The target is a bacterial thioesterase.

Target sequence: MSFTKTYTVKDEHIDVQNIMDGLYYPFYMEWCRHDFIREVLGFDFEEQAHKGVNMVLSEYSLKFVRSLKSGDEFTVSCELFGDAKGLPRLHFKQTITCKNKVMTTGMFTGTCISAGGRPYLPESILEKIAGQPVLE

Starting binder sequence: MEYRLFTVKVNGEEIPVEIERNDDSVIIIFRYGGRRFKITFTGDHRDILTWSKEKIEKMVEFFLKSRYL

Structure prediction before any mutation:
Amino acid sequence: MSFTKTYTVKDEHIDVQNIMDGLYYPFYMEWCRHDFIREVLGFDFEEQAHKGVNMVLSEYSLKFVRSLKSGDEFTVSCELFGDAKGLPRLHFKQTITCKNKVMTTGMFTGTCISAGGRPYLPESILEKIAGQPVLE
Amino acid sequence: MEYRLFTVKVNGEEIPVEIERNDDSVIIIFRYGGRRFKITFTGDHRDILTWSKEKIEKMVEFFLKSRYL
């Protein structure tokens, strides 16, 4: 069972060619991923930020396959992977699907940073990824 | 191999943004607050080298305003 959320393309995200602007694909992916982090990982961004702990993005990649159009309803998936080299990183694989066709895939990589500190993963997060596949 | 270097303004700071295109991908690199950020596009990415400065600026702004993963 995968974590998914459903969205409809917003009119303000459509470009002059009547397709969703490539700029906005990571917006919807972020919305889904933040729900995953809150609901599945139990990480409350505001609570942790008040403690000086921030889960931050360092890089992402997107593969564009097919374009979304105005009014399209699509799903965004979110899958968590551990780091193959044992670095303190989280990897999220996300796929946008519309009418059973893959539209875009993405990989989002981040870590936790305490105020003035080095990258690390809190123990609660390490426990969540311990049973997950690693990203090769 | 195509390459663009230009500066965007986010949070009152000028940020150099490097964009490099090879046969399979377009790679965008910038630094902010002592941290390096990397974005990679593949597939139907034909538009990104033609994106306006304003559109790249909005992308960088989104990336940085998403202070959370």

None of these binders has been made or tested; every structure and binding effect is computed.

## Variant 1: K38S+K55G+F62D

Binder Lys38 pairs its backbone with target Ser58 and Tyr60. On the binder's first helix, Lys55 forms a salt bridge with target Asp21 and touches Leu23, while Phe62 lies against target Pro26, Phe27 and Glu30. Modelled in complex with the target, this variant is seemingly a weaker binder.

Ser38 gains a hydrogen bond to target Glu59 but loses the Ser58 pairing. Gly55 makes no lasting contact, and Asp62 keeps only target Phe27. Stripping both charge pairing and nonpolar surface from the helix likely outweighs the new bond.

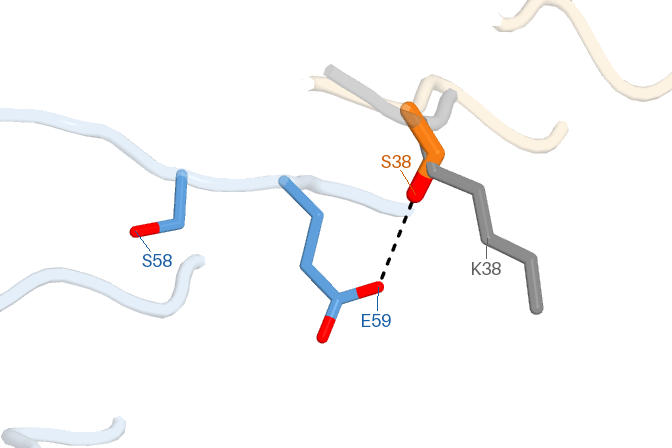
K38S near target Ser58 and Glu59, with the old side chain gray, the new one orange and target residues blue. These views use one predicted model apiece and draw its polar contacts as dashes; the text follows the consensus of the predictions, so the two can differ.

## Variant 2: R35K+Y68R

Arg35, on the binder's fourth strand, grazes target Val56 and Leu57, and Tyr68, in its tail, rests on target Phe45. The variant is predicted to bind more strongly, and both substitutions are carried forward.

Lys35 has no steady contact, whereas Arg68 keeps target Phe45 and adds His34. Arginine's long chain and flat charged tip can both lie against rings, making it the likelier contributor, although neither substitution is tried alone.

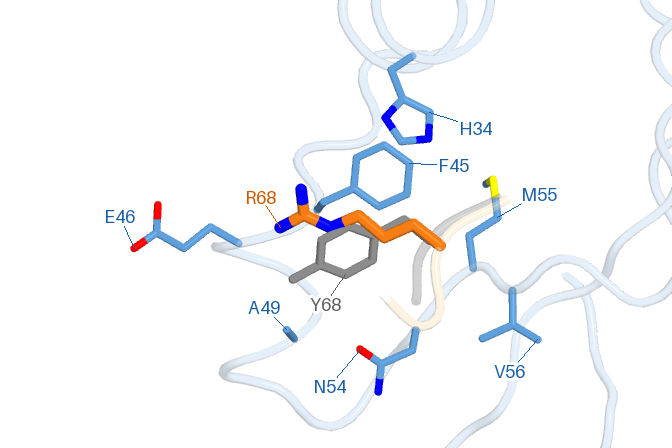
Y68R among target residues including His34, Phe45 and Glu46.

## Variant 3: K55F+M59F

Binder Lys55 and Met59 both touch target Leu23, and Lys55 also pairs with target Asp21. Against the best design so far, the prediction is much weaker binding.

Both phenylalanines still reach target Leu23, but the salt bridge is gone, and binder Trp51 loses target Gly22 and Leu23. Two rigid rings may fit poorly where flexible chains could adapt.

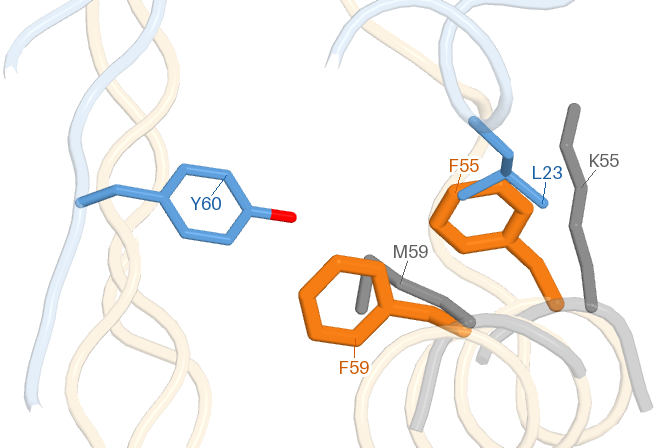
K55F+M59F near target Leu23 and Tyr60, with the old binder laid onto the new pose.

## Variant 4: T40I+F63L+L69D

Binder Thr40 pairs its backbone with target Tyr60 and Leu62, and Phe63 covers target Leu57 through Tyr60. The binder's last residue, Leu69, sits in a largely nonpolar pocket that includes target Ile37, Met55, Leu57, Leu90, Phe92 and Phe108. In the model, this variant appears to be a far weaker binder.

Ile40 preserves the pairing and Leu63 keeps target Leu57 and Tyr60, but Asp69 loses all steady contact. Burying a carboxylate among hydrocarbon side chains is costly, so the vacated pocket is probably the main problem.

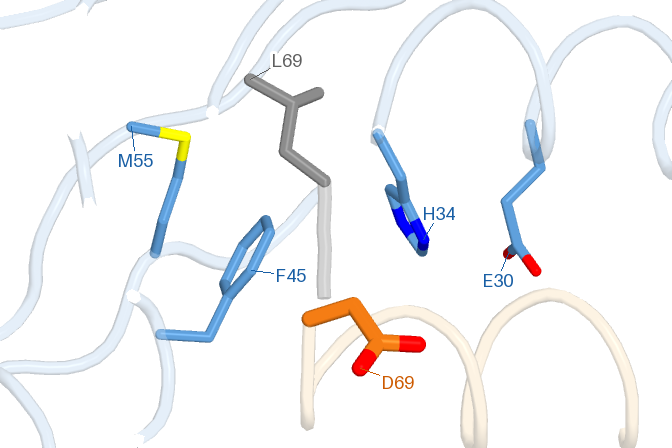
L69D with target Glu30, His34, Phe45 and Met55, the old binder overlaid on the new pose.

## Variant 5: F41Y+F62Q+R68E

Binder Phe41 contacts target Leu62 and Phe64, Phe62 contacts target Pro26, Phe27 and Glu30, and Arg68 contacts target His34 and Phe45. This variant is expected to bind much less strongly.

Tyr41 adds a hydrogen bond to target Tyr60, but Gln62 only brushes target Phe27. Glu68 keeps the arginine's contacts while bringing negative charge near target Glu46. Lost aromatic packing and charge repulsion are both plausible causes.

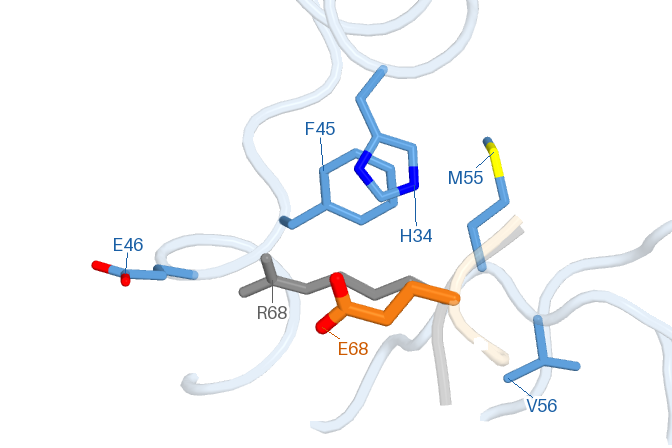
R68E near target His34, Phe45 and Glu46.

## Variant 6: K38E+F41I+G43L

Binder Lys38 lies against target Glu59 and pairs with Tyr60, Phe41 touches target Leu62 and Phe64, and Gly43 skims target Lys63 and Phe64. Compared with the best design so far, computed binding is far weaker.

Glu38 hardly reaches the target, Ile41 retains only target Phe64, and Leu43 finds no partner. Binder Thr40 and Thr42 also lose backbone hydrogen bonds. The paired strands seem to loosen, perhaps because Glu38 repels target Glu59 or the loop needs glycine's flexibility.

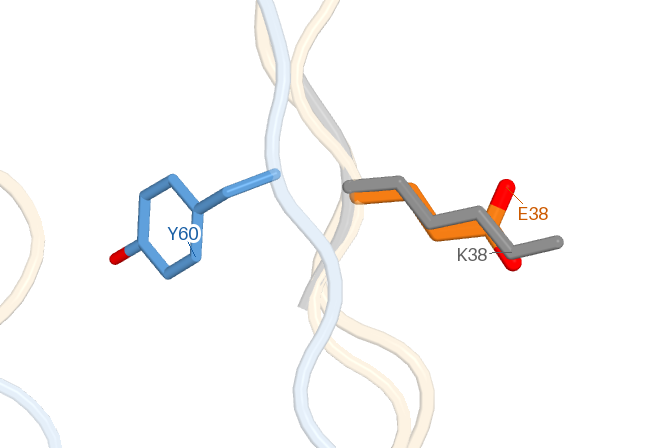
K38E near target Tyr60, with the old binder superposed on the new pose.

## Variant 7: F41L+T42I+D47S

Binder Phe41 packs against target Leu62 and Phe64, and Thr42 pairs its backbone with the same residues. Asp47, in the following loop, has no stable contact. Modelled with the target, this variant is seemingly a stronger binder, and it becomes the best design so far.

Leu41 keeps both contacts, so a ring seems unnecessary there. Ile42 maintains the pairing and adds packing against target Lys63; like threonine, it is branched near the backbone and suits a strand. Ser47 makes no steady contact. Binder Ile48 now meets target Phe64, though Asp44 loses its backbone bond to it. Extra nonpolar packing may explain the gain, but the credit is shared.

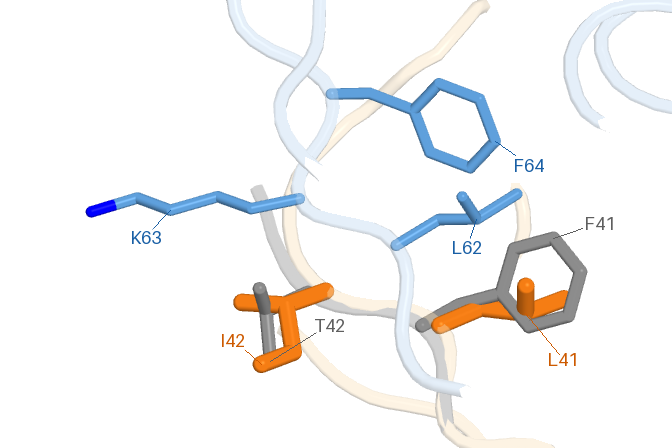
T42I and F41L beside target Leu62, Lys63 and Phe64.

## Variant 8: S66V+L69R

Binder Ser66 grazes target Glu30, while Leu69 fills the nonpolar pocket and forms backbone hydrogen bonds with target Arg33 and Met55. The variant is predicted to bind less strongly.

Neither new residue holds a contact, and binder Arg67 loses its backbone pairing with target Leu57. As with aspartate, the pocket apparently rejects a charge, loosening the tail.

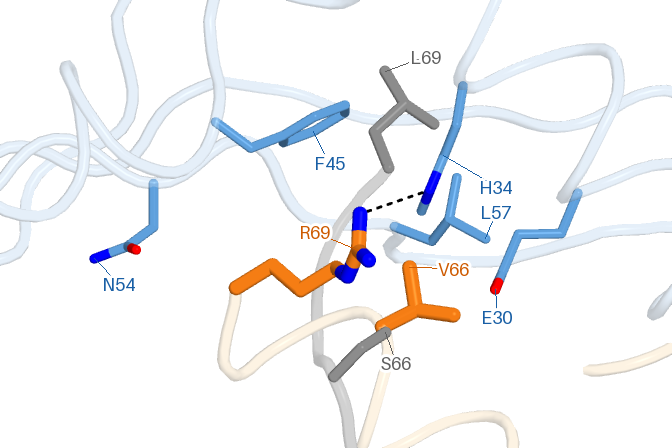
L69R and S66V with target Glu30, His34, Phe45, Asn54 and Leu57, the old binder overlaid on the new pose.

## Variant 9: M59F+S66H

Binder Met59 rests on target Leu23, and Ser66 lies just within reach of target Glu30. Relative to the best design so far, modelled binding is much weaker.

Phe59 adds target Gly22 and His66 hydrogen-bonds to target Glu30, while binder Trp51 loses Gly22 and Lys38 loses target Glu59. These contacts do not explain so large a drop, though crowding by Phe59 is possible.

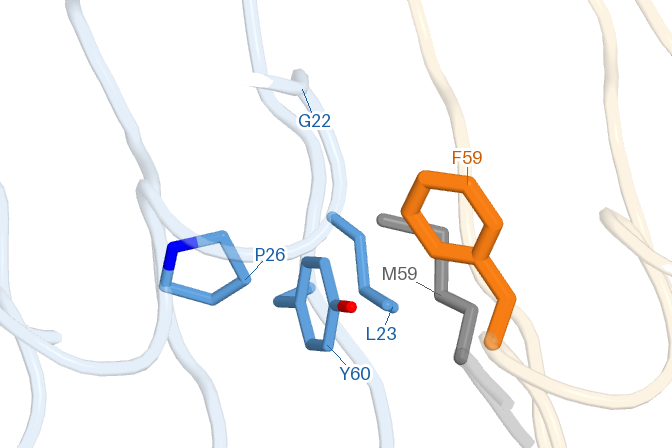
M59F near target Gly22, Leu23, Pro26 and Tyr60.

## Variant 10: I48F+F62R+R68S

Binder Ile48 touches target Phe64, and Phe62 touches target Phe27. Arg68 lies against target His34 and Phe45 and, in the best design so far, forms a salt bridge with Glu46. The modelled complex suggests a weaker binder.

Phe48 keeps its partner, Arg62 keeps target Phe27 and adds a salt bridge to Glu30, and Ser68 hydrogen-bonds to target His34 while still touching Phe45. These gains may not repay the loss of the ring at 62 and the bridge to target Glu46.

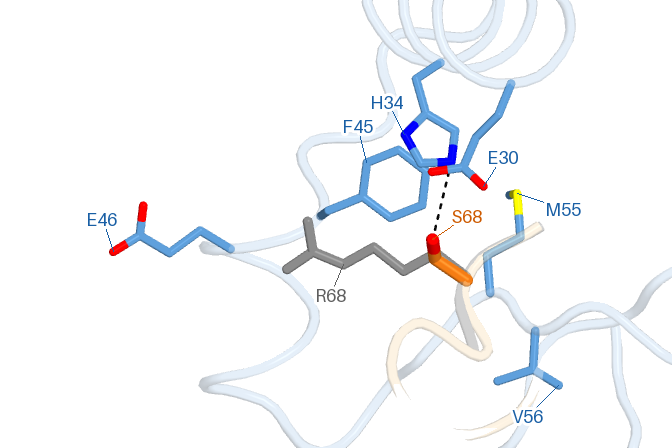
R68S among target residues including His34, Phe45 and Glu46.

## Variant 11: R46P+R67K

Binder Arg46 touches target Ile19, and Arg67 pairs its backbone with target Leu57. This variant is expected to bind less strongly.

Pro46 retains target Ile19, but Lys67 loses the pairing and only skims target Met55 and Val56. Even a charge-preserving substitution may shift the tail, although proline could also strain its own loop.

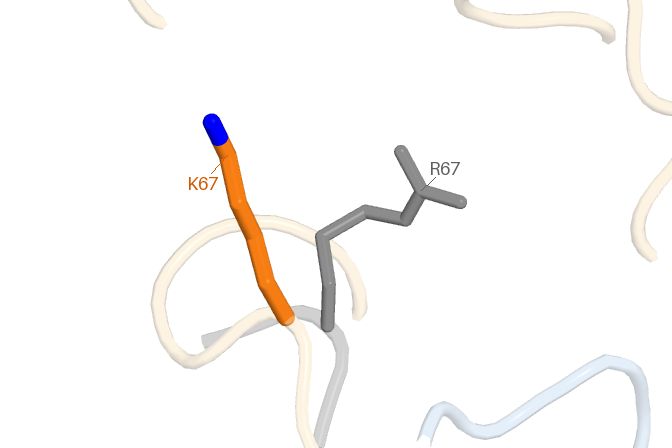
R67K, with no target residue close enough to be drawn.

## Variant 12: I48V+K58L+M59F

Binder Ile48 contacts target Phe64, while Lys58 and Met59 both contact target Leu23. Against the best design so far, the prediction is far weaker binding.

All three replacements keep their partners, but binder Lys38 and Phe63 lose target Glu59, and Arg68 loses target His34. Every variant carrying M59F suffers a large predicted drop, which suggests that the ring disturbs the helix's seating, though it is never tried alone.

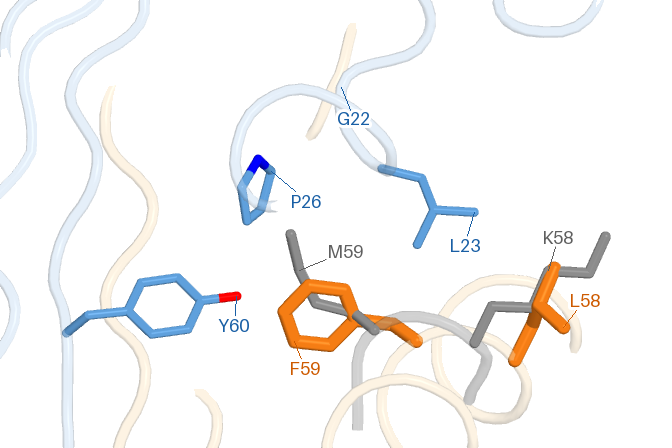
M59F and K58L near target Gly22, Leu23, Pro26 and Tyr60.

## Variant 13: T40L+F63H

Binder Thr40 pairs with target Tyr60 and Leu62 and touches Ser61, while Phe63 spans target Leu57 through Tyr60. Modelled in complex, this variant is seemingly a weaker binder.

Leu40 keeps those contacts. His63 hydrogen-bonds to target Tyr60 but gives up the rest of the stretch, and binder Arg67 unpairs from target Leu57. A smaller, polar ring probably covers this surface less well.

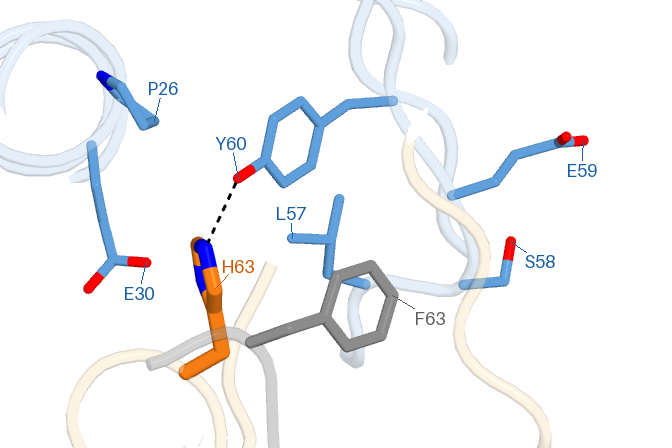
F63H near target Pro26, Glu30 and Leu57 through Tyr60.

## Variant 14: F37T+I39L

On the binder's pairing strand, Phe37 rests on target Ser58 and Ile39 on target Tyr60. The variant is predicted to bind much less strongly.

Thr37 scarcely reaches target Ser58, Leu39 keeps Tyr60, and binder Lys38 and Phe63 lose target Glu59. Removing the ring and changing the neighboring side chain's shape may undermine packing along the strand.

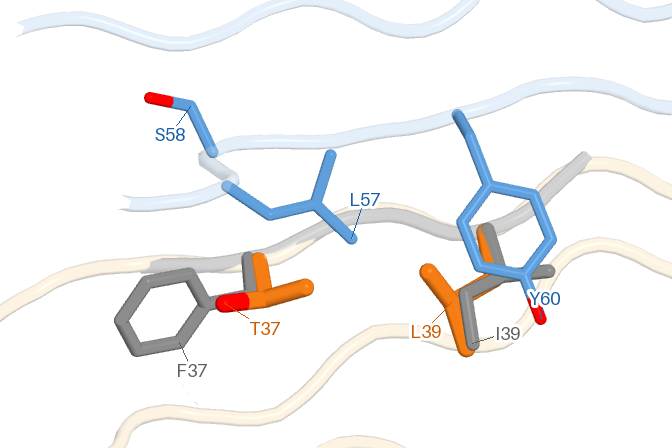
I39L and F37T beside target Leu57, Ser58 and Tyr60.

## Variant 15: F37W+I39N+F62L

Binder Phe37, Ile39 and Phe62 touch target Ser58, Tyr60 and Phe27, respectively. Compared with the best design so far, computed binding is far weaker.

Trp37 adds target Leu57, Asn39 hydrogen-bonds to target Tyr60, and Leu62 adds target Leu23. However, binder Phe63 loses target Ser58 and Glu59. The larger ring may displace it, and asparagine is generally a poor replacement for isoleucine in a strand.

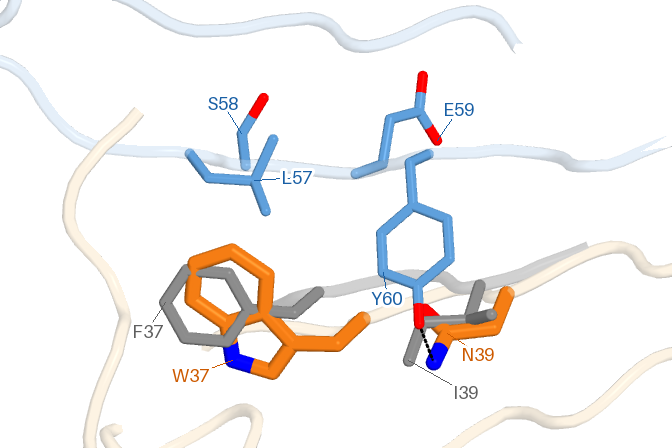
F37W and I39N beside target Leu57 through Tyr60.

## Variant 16: R46K+K55R+F62W

Binder Arg46 touches target Ile19, Lys55 forms its salt bridge with target Asp21, and Phe62 meets target Phe27. In the model, this variant appears to be a weaker binder.

Arg55 keeps the bridge and adds target Leu23, but Lys46 loses its contact and Trp62 gains no new partner. Binder Trp51 also loses target Gly22. Small losses may accumulate here, with no clear single cause.

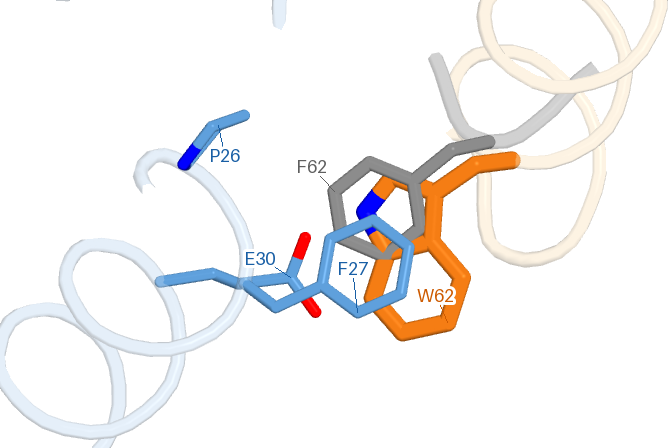
F62W near target Pro26, Phe27 and Glu30.

## Variant 17: K38R+F63Y+R68S

Binder Lys38 touches target Glu59 and pairs with Tyr60, Phe63 covers target Leu57 through Tyr60, and Arg68 engages target His34, Phe45 and Glu46. This variant is expected to bind much less strongly.

Arg38 keeps only the backbone pairing, Tyr63 keeps only target Leu57 and Tyr60, and Ser68 has no lasting contact. Binder Arg67 and Leu69 lose contacts too, suggesting that the strand and tail both lose support.

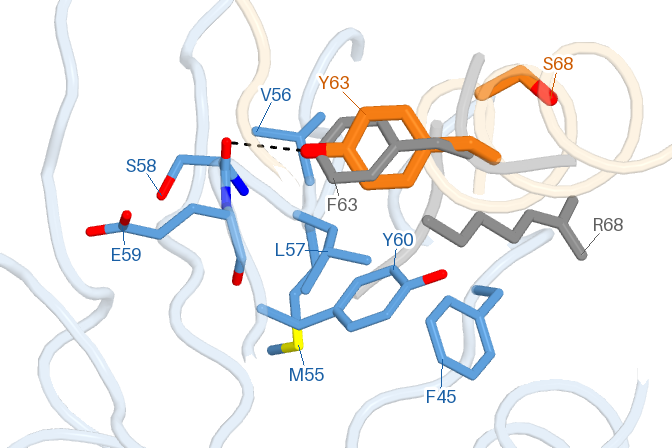
F63Y and R68S near target Phe45 and Met55 through Tyr60.

## The final design

The best design overall is variant 7, which carries R35K+F41L+T42I+D47S+Y68R. It is predicted to bind far more strongly than the starting binder, with a confidently modelled interface.

Final binder sequence: MEYRLFTVKVNGEEIPVEIERNDDSVIIIFRYGGKRFKITLIGDHRSILTWSKEKIEKMVEFFLKSRRL

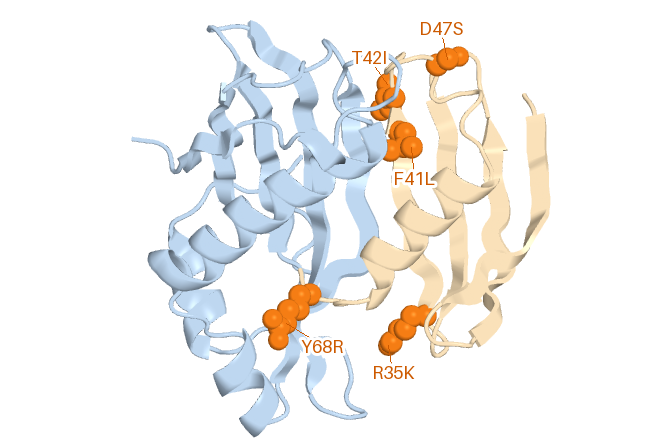
The final complex, with the target pale blue, the binder pale orange and side chains that differ from the start as orange spheres.

## What this target wants

Since substitutions always come in groups, preferences at single positions are inferences. The predictions favor a binder strand whose residues 38, 40 and 42 pair with the backbone of target Tyr60, Leu62 and Phe64. Along it, they favor Phe37, Lys38 beside target Glu59, and nonpolar Ile39, Leu41 and Ile42.

On the binder helix, they favor a positive charge at 55 for target Asp21, flexible Met59 against target Leu23, Phe62 against target Phe27, and Phe63 across target Leu57 through Tyr60. In the tail, they favor Arg67 paired with target Leu57, Arg68 reaching target His34, Phe45 and Glu46, and Leu69 in the nonpolar pocket.

The changes to avoid, by these predictions, are a charge at binder position 69, an acid at 38 or 68, phenylalanine at 59, and replacing the phenylalanines at 37, 62 or 63. An added hydrogen bond or salt bridge seldom appears to make up for lost packing or backbone pairing.